# Shaping a minibinder against a putative phosphoglycerate mutase

The starting design is a 63-residue minibinder of three helices, which lays its third helix against a putative phosphoglycerate mutase from Bacteroidales. All the structures and binding outcomes described here come from computation, not measurement.

Target sequence: MMELILSRHGETLENQQHILQGQLPGTLSPLGIAQAERLAEMLQEETIDNIVSSDLARSYNTAVAVARKHGLTPHPTPLLREMDWGIYTGKRLDDVDWTNLPPSVESLDALFQRAIDFIAYLKKNFSGQRVVAIGHGAFNRAIIAYLNGKKAIDMIDLPIMENTSCLRFTLVDDNQTV

Starting binder: MEEELSDEEIAIKALIELIELVKEGKKNSPKAKSLLEKAKKGIKKNAQKLFWAYIVLMDEFRR

Predicted structure:
């Protein structure tokens, strides 16, 4: 078994500009930096064994703030990356044809499968630990849906996580079937 | 059943009309809220490719 604290990176300048960041690095805004420091303060009294982030700068830099309080170095992984927006990456929301998404955009099923793969990665590498994971808006929906036993389409019922908010899960080993 | 095509058509029309209401600054109107529910129902049943269009608009409504 392991304990997961799931959070979302701090606000970025690209968030303020309504840009689809996808798998671009992103730049934490002044508010995003303050959010990361508040997250670090909120978690500083907890025993945290490891911190995982995506390999995108906005996620990693948020994770560094928490890691400093615990004497840790974040573990980046591409498995925790935001949804890939394909050819729409870097576009403003107003510049996208939302009624016809091209095939280069990561499908709902691919996003959901990647969440399954990410949880398997956590169980394999951090068994018995308390781990903070700093993820992304769309991808965290997939994680939450999966951990609540829902289907990919049920992500439609979930709100976006607030920047640097936390949700907590206990992950059970695959070999321990009820 | 024809509901598959009807559900997709309902979702597309609702999303197009919602985009116009947002551009007009009317995202909080009762009409906009009704259109969101129509789009959600169609997307859950048969129009998954429009999922992110709905999510982006829903997130805008919360801001």
């Amino acid at each position: 078994m392991m304990e997961l604290i799931l959070s979302r990176h701090g606000e970025t300048l690209e968030n303020q500009q309504h840009i689809l960041q996808g798998q671009l690095p992103g730049t934490l805004s002044p508010l995003g930096i303050a959010q990361a420091e508040r997250l670090a303060e909120m978690l500083q009294e907890e025993t945290i064994d490891n911190i995982v982030s995506s390999d995108l700068a906005r996620s990693y830099n948020t994770a560094v703030a928490v890691a400093r309080k615990h004497g840790l170095t974040p573990h980046p992984t591409p498995l925790l990356r935001e949804m890939d927006w394909g050819i729409y990456t870097g576009k403003r929301l107003d510049d996208v044809d939302w009624t016809n998404l091209p095939p280069s955009v990561e499908s709902l099923d691919a996003l959901f499968q990647r969440a399954i793969d990410f949880i398997a990665y956590l169980k394999k590498n951090f068994s018995g630990q308390r781990v903070v994971a700093i993820g992304h808006g769309a991808f965290n929906r997939a994680i939450i849906a999966y951990l609540n036993g829902k289907k990919a389409i049920d992500m439609i019922d979930l709100p976006i996580m607030e920047n640097t908010s936390c949700l907590r899960f206990t992950l059970v080993d695959d070999n321990q079937t009820v | 059943m024809e509901e598959e095509l009807s559900d997709e058509e309902i979702a597309i029309k609702a999303l197009i009309e919602l985009i116009e209401l947002v551009k007009e600054g009317k995202k909080n109107s009762p009409k906009a809220k009704s259109l969101l529910e129509k789009a959600k129902k169609g997307i859950k049943k048969n129009a998954q490719k429009l999922f992110w269009a709905y999510i982006v608009l829903m997130d805008e409504f919360r801001r």

On helix 3, the binder's Trp52 sits in a hydrophobic pocket formed by target Met83, Trp85, Leu101, Leu108, Leu111 and Ala138. Binder Phe51, Tyr54 and Ile55 gather around target Ile156, while binder Ala53 and Val56 meet Trp98 on a target loop. Farther along, binder Asp59 forms a salt bridge with target Arg141.

Helix 2 also leans on target Ile156, and its Lys40 and Lys44 pair with nearby target aspartates. Each round makes substitutions in the template, meaning the best design so far.

## Round 1: Gln48Glu + Trp52Phe

What does Gln48Glu + Trp52Phe do to the starting design? Computed binding goes down. In the template, binder Gln48 rests on target Ile153 and binder Trp52 fills the pocket. The variant has no reliable pose, so we cannot tell whether the new charge, the smaller ring or both are responsible.

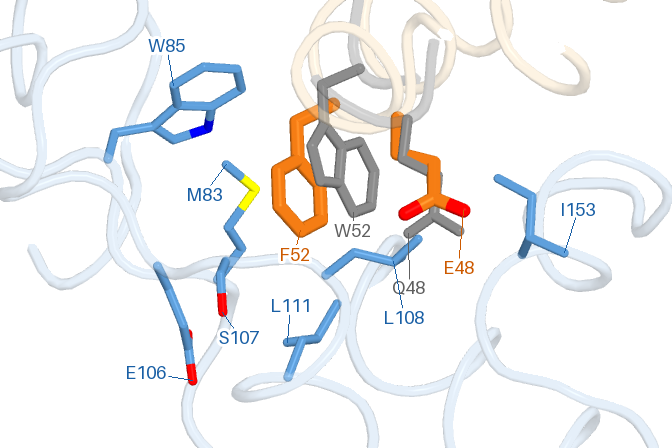
Gln48Glu + Trp52Phe near target Met83, Trp85, Leu108 and Ile153, with old side chains gray, new ones orange and target residues blue. Dashes in these pictures mark polar contacts in a single prediction; a bond that most other predictions lack is treated as absent in the text.

## Round 2: Lys44Leu + Phe51Leu

How do the two leucines of Lys44Leu + Phe51Leu fare? They send computed binding far down, with no dependable placement on the target. Leucine cannot reproduce the salt bridges from binder Lys44 to target Asp154 and Asp157. It also reshapes the surface that Phe51 offers to target Leu108, Ile153, Met155 and Ile156, so either change could matter.

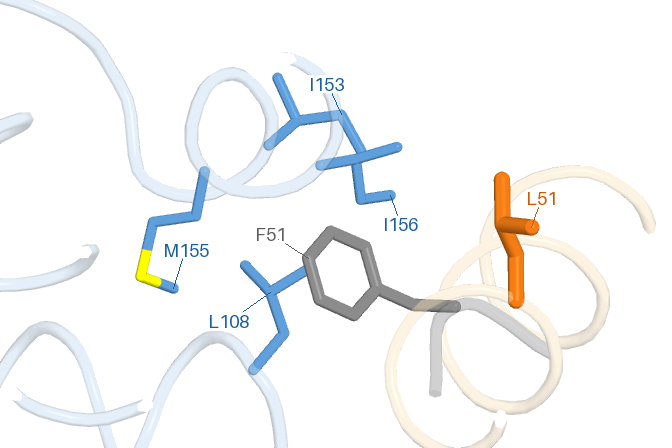
Phe51Leu among target Leu108, Ile153, Met155 and Ile156.

## Round 3: Ile16Phe + Lys40Arg + Leu50Arg + Asp59Asn

Where does Ile16Phe + Lys40Arg + Leu50Arg + Asp59Asn take computed binding? Down, and the pose becomes uncertain. Binder Ile16 and Leu50 have little or no target contact to lose, and arginine at 40 preserves the charge facing target Asp157. Neutralizing Asp59, the partner of target Arg141, is a plausible cause, though it is not tested alone.

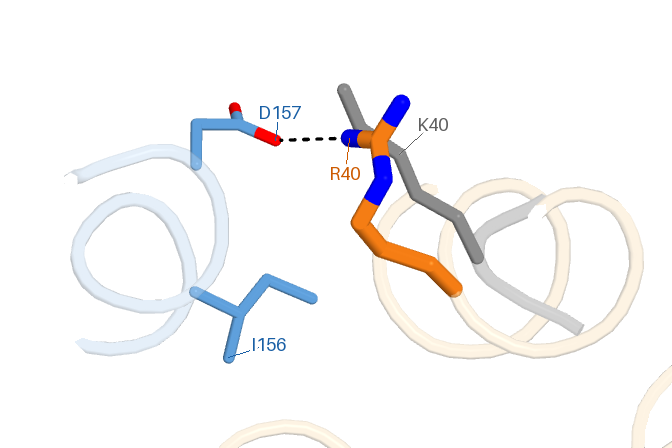
Lys40Arg beside target Ile156 and Asp157.

## Round 4: Ile16Leu + Leu50Asp + Phe51Lys + Val56Lys

What happens when Ile16Leu + Leu50Asp + Phe51Lys + Val56Lys adds charges to helix 3? Computed binding drops steeply, and no trustworthy pose emerges. In the template, Phe51 covers a hydrophobic patch and Val56 lies against target Leu93 and Trp98. Lysines there would probably have to shed water without finding a compensating charge.

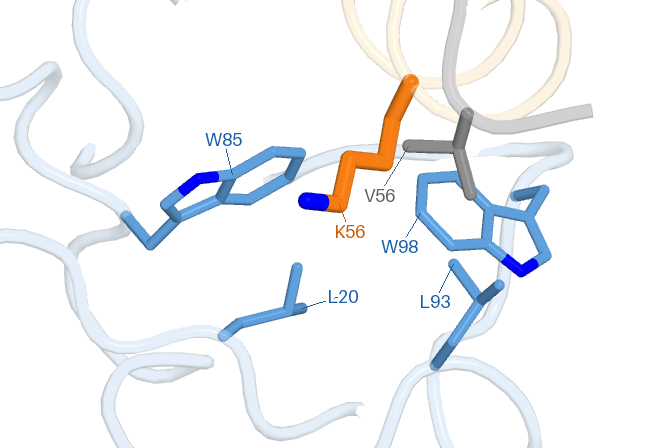
Val56Lys with target Leu20, Trp85, Leu93 and Trp98.

## Round 5: Trp52Lys + Asp59Ser

Which way does Trp52Lys + Asp59Ser move the prediction? Computed binding goes down, so the starting design remains the template. The variant cannot be placed with confidence, but chemistry suggests two costs: a charge replaces the ring in the hydrophobic pocket, and serine cannot form a salt bridge with target Arg141.

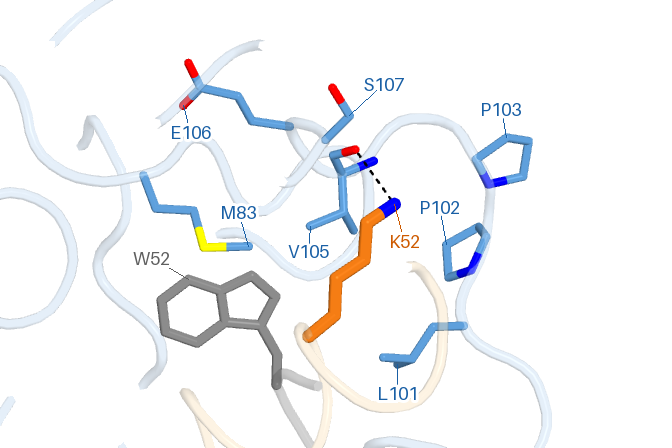
Trp52Lys near target Met83, Leu101, Glu106 and Ser107.

## Round 6: Ile19Ser

What comes of Ile19Ser, a single substitution in helix 1? Computed binding goes up, and this becomes the template. Neither isoleucine nor serine holds a steady contact with the target here. The gain belongs to this substitution, but the contacts do not explain it.

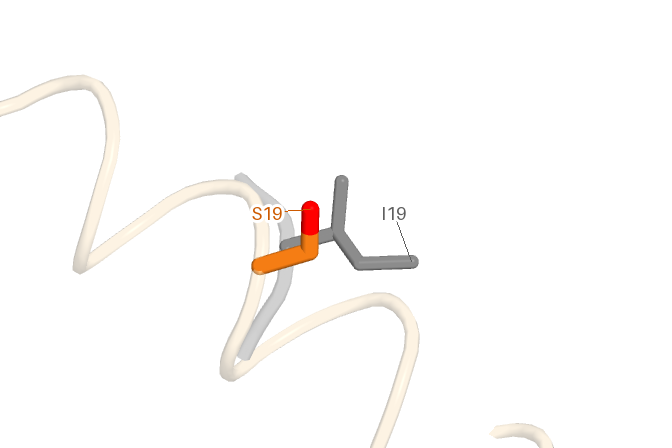
Ile19Ser, with the earlier binder overlaid on the variant's pose and no target residue near enough to draw.

## Round 7: Trp52Ser + Arg63Lys

How does the new template respond to Trp52Ser + Arg63Lys? Its computed binding falls a long way, leaving no reliable pose. Binder Arg63 has no steady contact in this template, and lysine keeps its charge. Suspicion therefore falls on position 52, where a small polar serine would leave target Met83, Trp85 and Leu111 largely uncovered.

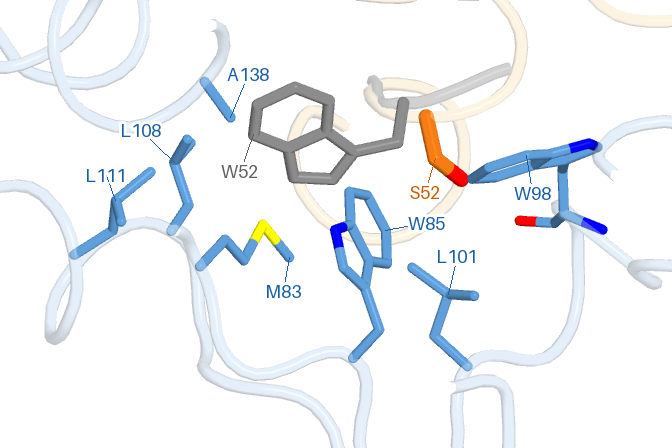
Trp52Ser overlaid on the earlier pose, among target Met83, Trp85, Trp98 and Leu111.

## Round 8: Lys40Arg + Leu50Phe + Phe51Val + Ile55Leu

What should we expect from Lys40Arg + Leu50Phe + Phe51Val + Ile55Leu? Computed binding rises, and all four substitutions carry forward.

Binder Arg40 keeps the salt bridge to target Asp157, while Phe50 only grazes target Trp98 and Thr99. The smaller Val51 still reaches target Leu108 and Ile156, and Leu55 lies against target Ala138 and Arg141. The pose shifts, bringing helix 1 against target Trp98 and Asp94 but breaking the salt bridge of binder Asp59. The gain may reflect this overall reseating, and no single substitution can claim it.

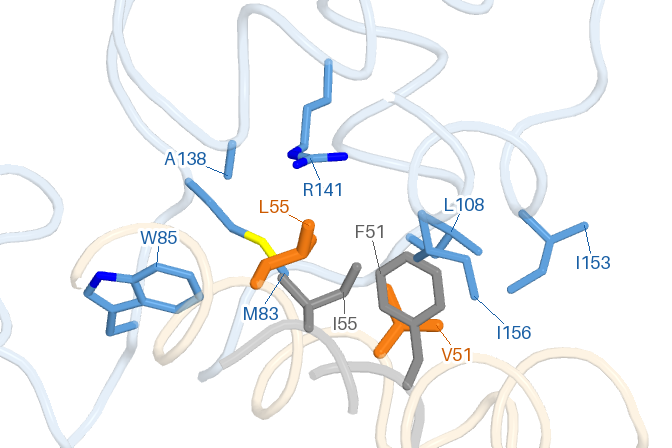
Phe51Val + Ile55Leu with target Leu108, Ala138, Arg141 and Ile156.

## Round 9: Arg40Leu + Lys49Pro

What is the effect of Arg40Leu + Lys49Pro? Computed binding goes sharply down, and the pose is left in doubt. Leucine at 40 removes the charge paired with target Asp157. Binder Lys49 merely brushes target Leu101, but proline lacks a backbone hydrogen-bond donor and may disturb helix 3, which carries most of the interface.

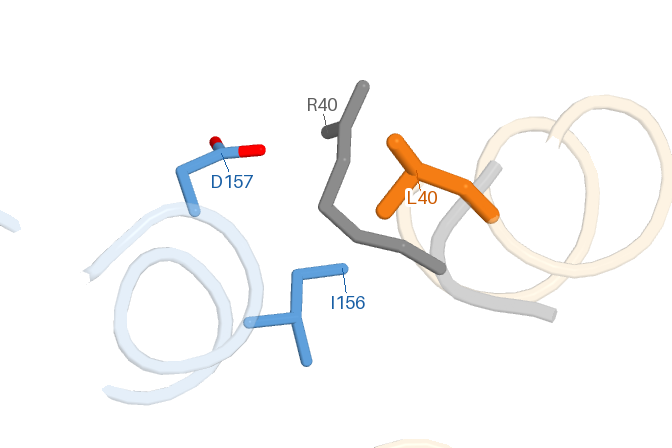
Arg40Leu beside target Ile156 and Asp157.

## Round 10: Ala53Ser + Met58Arg

How do the more polar side chains of Ala53Ser + Met58Arg perform? Computed binding goes up, and both join the template.

Binder Ser53 retains alanine's contact with target Trp98 and adds a hydrogen bond to its backbone. Where Met58 rested on target Ile160, Arg58 hydrogen-bonds to the backbone of target Ile156 and Leu158. These bonds may outweigh its closeness to the like charge of target Arg141. The pose also shifts, and binder Trp52 gains a hydrogen bond to the backbone of target Glu106.

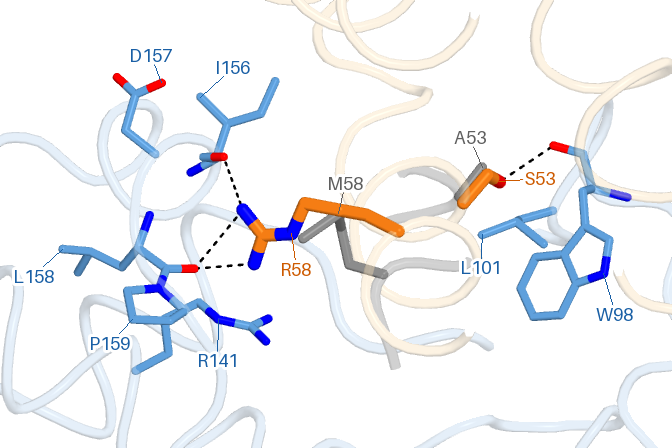
Ala53Ser + Met58Arg near target Trp98, Arg141, Ile156 and Leu158, with the earlier binder overlaid on the variant's pose.

## Round 11: Leu57Glu + Asp59Glu

And the two glutamates of Leu57Glu + Asp59Glu? With them, computed binding goes far down and no convincing pose appears. Binder Leu57 lies against target Trp98, a ring that probably suits a hydrocarbon better than a carboxylate. Binder Asp59 pairs with target Arg141 again in this template, and a longer side chain could upset that geometry despite keeping the charge.

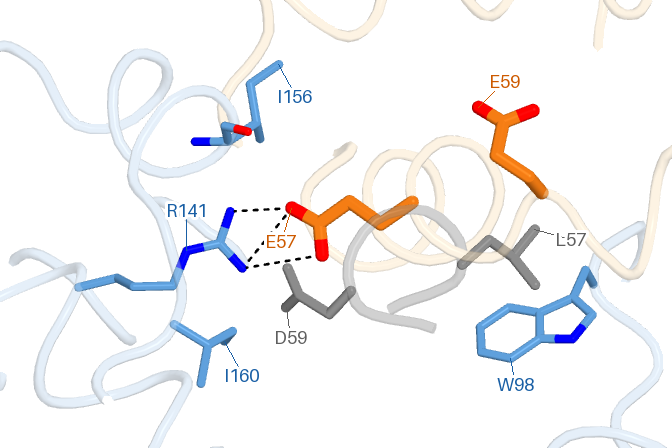
Leu57Glu + Asp59Glu with target Trp98, Arg141, Ile156 and Ile160.

## Round 12: Lys27Phe + Leu55Met

Does Lys27Phe + Leu55Met raise or lower computed binding? It lowers it. In a binder loop, Phe27 settles against target His18 and Leu93, where lysine only skimmed the histidine. Met55 keeps leucine's contacts with target Arg141 and Ile156 and adds target Met155. Elsewhere, however, binder Lys44 loses its hold on target Asp154 and Ile156, which may cost more than the new packing provides.

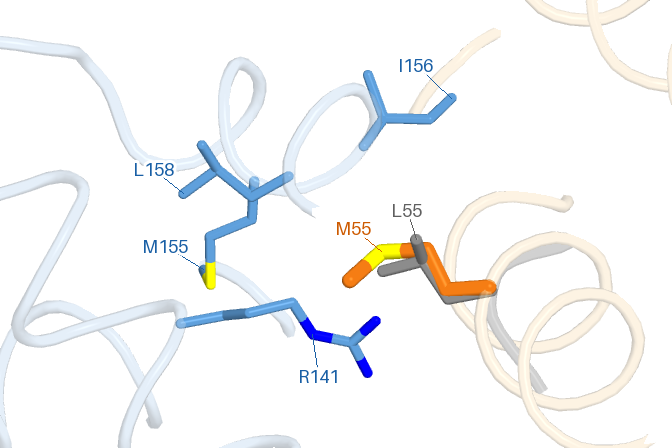
Leu55Met among target Arg141, Met155, Ile156 and Leu158.

## Round 13: Ser19Asp + Leu55Tyr

What follows from Ser19Asp + Leu55Tyr? A large fall in computed binding. Locally Tyr55 looks attractive, keeping leucine's partners and hydrogen-bonding to the backbone of target Met155 and Ile156. Yet binder Trp52 loses contact with target Ser107 and Met155, hinting that the added bulk disturbs the fit nearby. Asp19, like serine, hardly touches target Trp98, but its charge could also contribute.

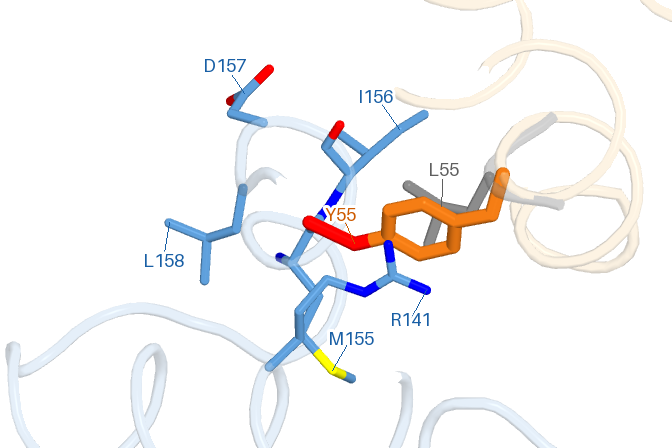
Leu55Tyr with target Arg141, Met155, Ile156 and Asp157.

## Round 14: Trp52Phe + Glu60Tyr

How does the aromatic pair Trp52Phe + Glu60Tyr turn out? Computed binding climbs, and the template takes both.

Binder Phe52 gives up the hydrogen bond to target Glu106 but stays in the pocket, against target Met83, Trp85, Ser107, Leu108 and Leu111. Tyr60 exchanges glutamate's hydrogen bond to target His18 for packing against it, and still meets target Leu93. Binder Val22 and Val56 gain contacts too. Trp52Phe was part of a loss in round 1, so its companion substitution or the surrounding template appears to matter.

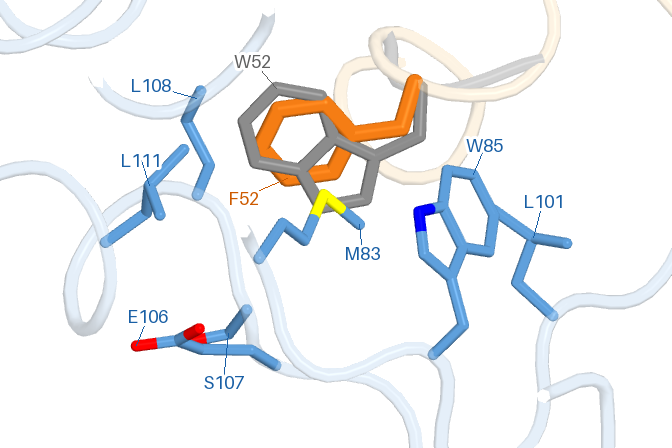
Trp52Phe among target Met83, Trp85, Ser107, Leu108 and Leu111.

## Round 15: Arg62His

What does Arg62His do at the end of helix 3? Computed binding stays about level, and the template is unchanged. The salt bridge from binder Arg62 to target Glu162 disappears, and histidine finds no steady partner. Either that bridge is worth little, or a new hydrogen bond from binder Lys27 to target His18 offsets it.

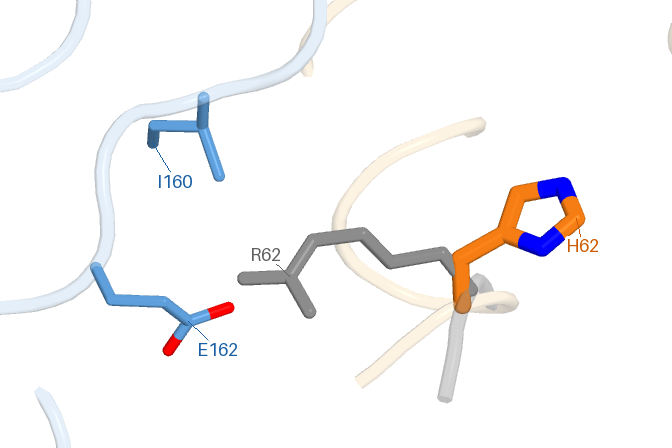
Arg62His near target Ile160 and Glu162.

## Round 16: Arg62Leu

What about Arg62Leu at the same position? Again computed binding hardly moves, and arginine stays. This time the bridge to target Glu162 is lost with nothing gained elsewhere. Together, the two single substitutions suggest that this salt bridge contributes little.

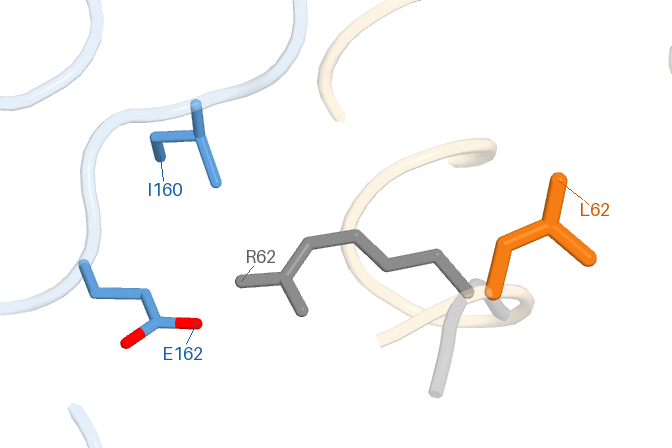
Arg62Leu near target Ile160 and Glu162.

## Round 17: Leu57Asp + Tyr60Leu

Where does Leu57Asp + Tyr60Leu lead? Computed binding goes down heavily, with no secure pose. Aspartate puts a charge where binder Leu57 meets target Trp98, and leucine replaces the ring lying on target His18 and Leu93. The resemblance to round 11 suggests that position 57 tolerates acids poorly, although neither round isolates it.

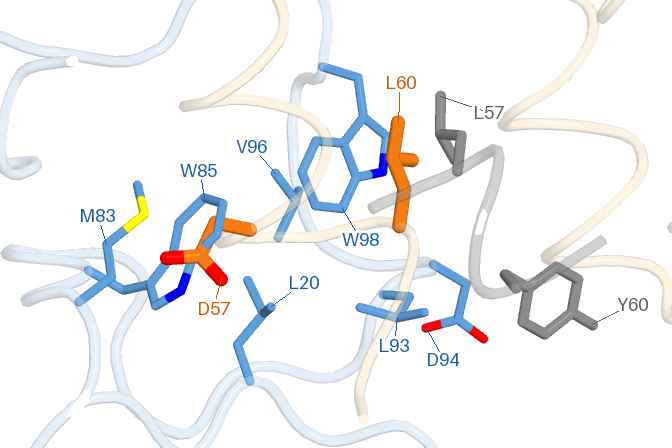
Leu57Asp + Tyr60Leu overlaid on the earlier pose, near target Leu20, Trp85, Leu93 and Trp98.

## Round 18: Met1Ser + Ala14Val

What does Met1Ser + Ala14Val bring? Computed binding goes up, and both substitutions are kept. Neither position has a steady target contact before or after. Elsewhere, binder Leu15 replaces Ile12 against target Thr99, and binder Lys27 and Val51 gain packing with target His18 and Ile153, respectively. Valine might adjust how helix 1 sits, but the contacts give no direct explanation.

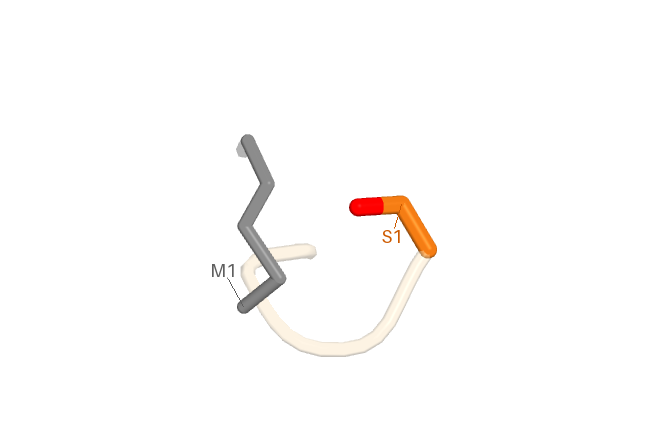
Met1Ser, with the earlier binder overlaid on the variant's pose and no target residue near enough to draw.

## The resulting design

The design from round 18 is the best overall, with computed binding far above that of the start. It carries Met1Ser + Ala14Val + Ile19Ser + Lys40Arg + Leu50Phe + Phe51Val + Trp52Phe + Ala53Ser + Ile55Leu + Met58Arg + Glu60Tyr, and its interface is predicted with confidence.

Final binder: SEEELSDEEIAIKVLIELSELVKEGKKNSPKAKSLLEKARKGIKKNAQKFVFSYLVLRDYFRR

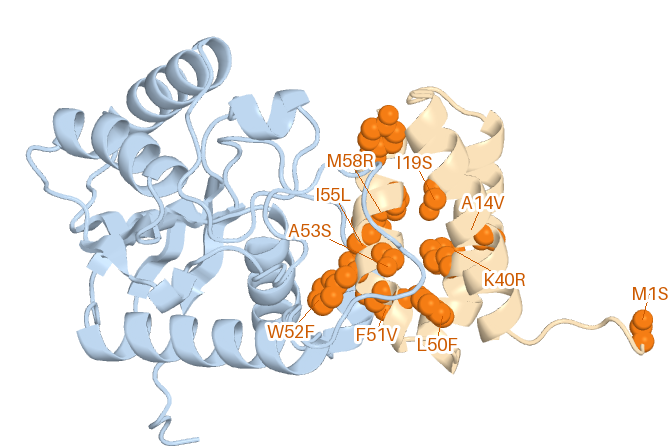
The whole final complex, with the target pale blue, the binder pale orange and side chains that differ from the start as orange spheres.

## What does this target want from a binder?

The predictions favor a largely hydrophobic face on helix 3. Binder position 52 suits an aromatic ring in the pocket around target Met83, Leu108 and Leu111. Binder Val51, Tyr54 and Leu55 surround target Ile156, binder Val56 and Leu57 cover target Trp98, and binder Tyr60 lies on target His18 and Leu93.

Around that face, they favor polar groups with specific partners. Binder Ser53 and Arg58 hydrogen-bond to the target backbone, binder Lys44 pairs with target Asp154 and Asp157, and binder Asp59 pairs with target Arg141. Binder position 62 is tolerant, while positions without steady contact, such as 19, can still matter.

The predictions disfavor designs with charges at binder positions 51, 52, 56 or 57, serine at 52, proline at 49, or replacements for Lys44 or Asp59. Because these changes came in combinations, each warning is an inference. The same caution applies to methionine and tyrosine at 55, where the medium-sized leucine looks preferable: both add local contacts, yet in both designs computed binding goes down.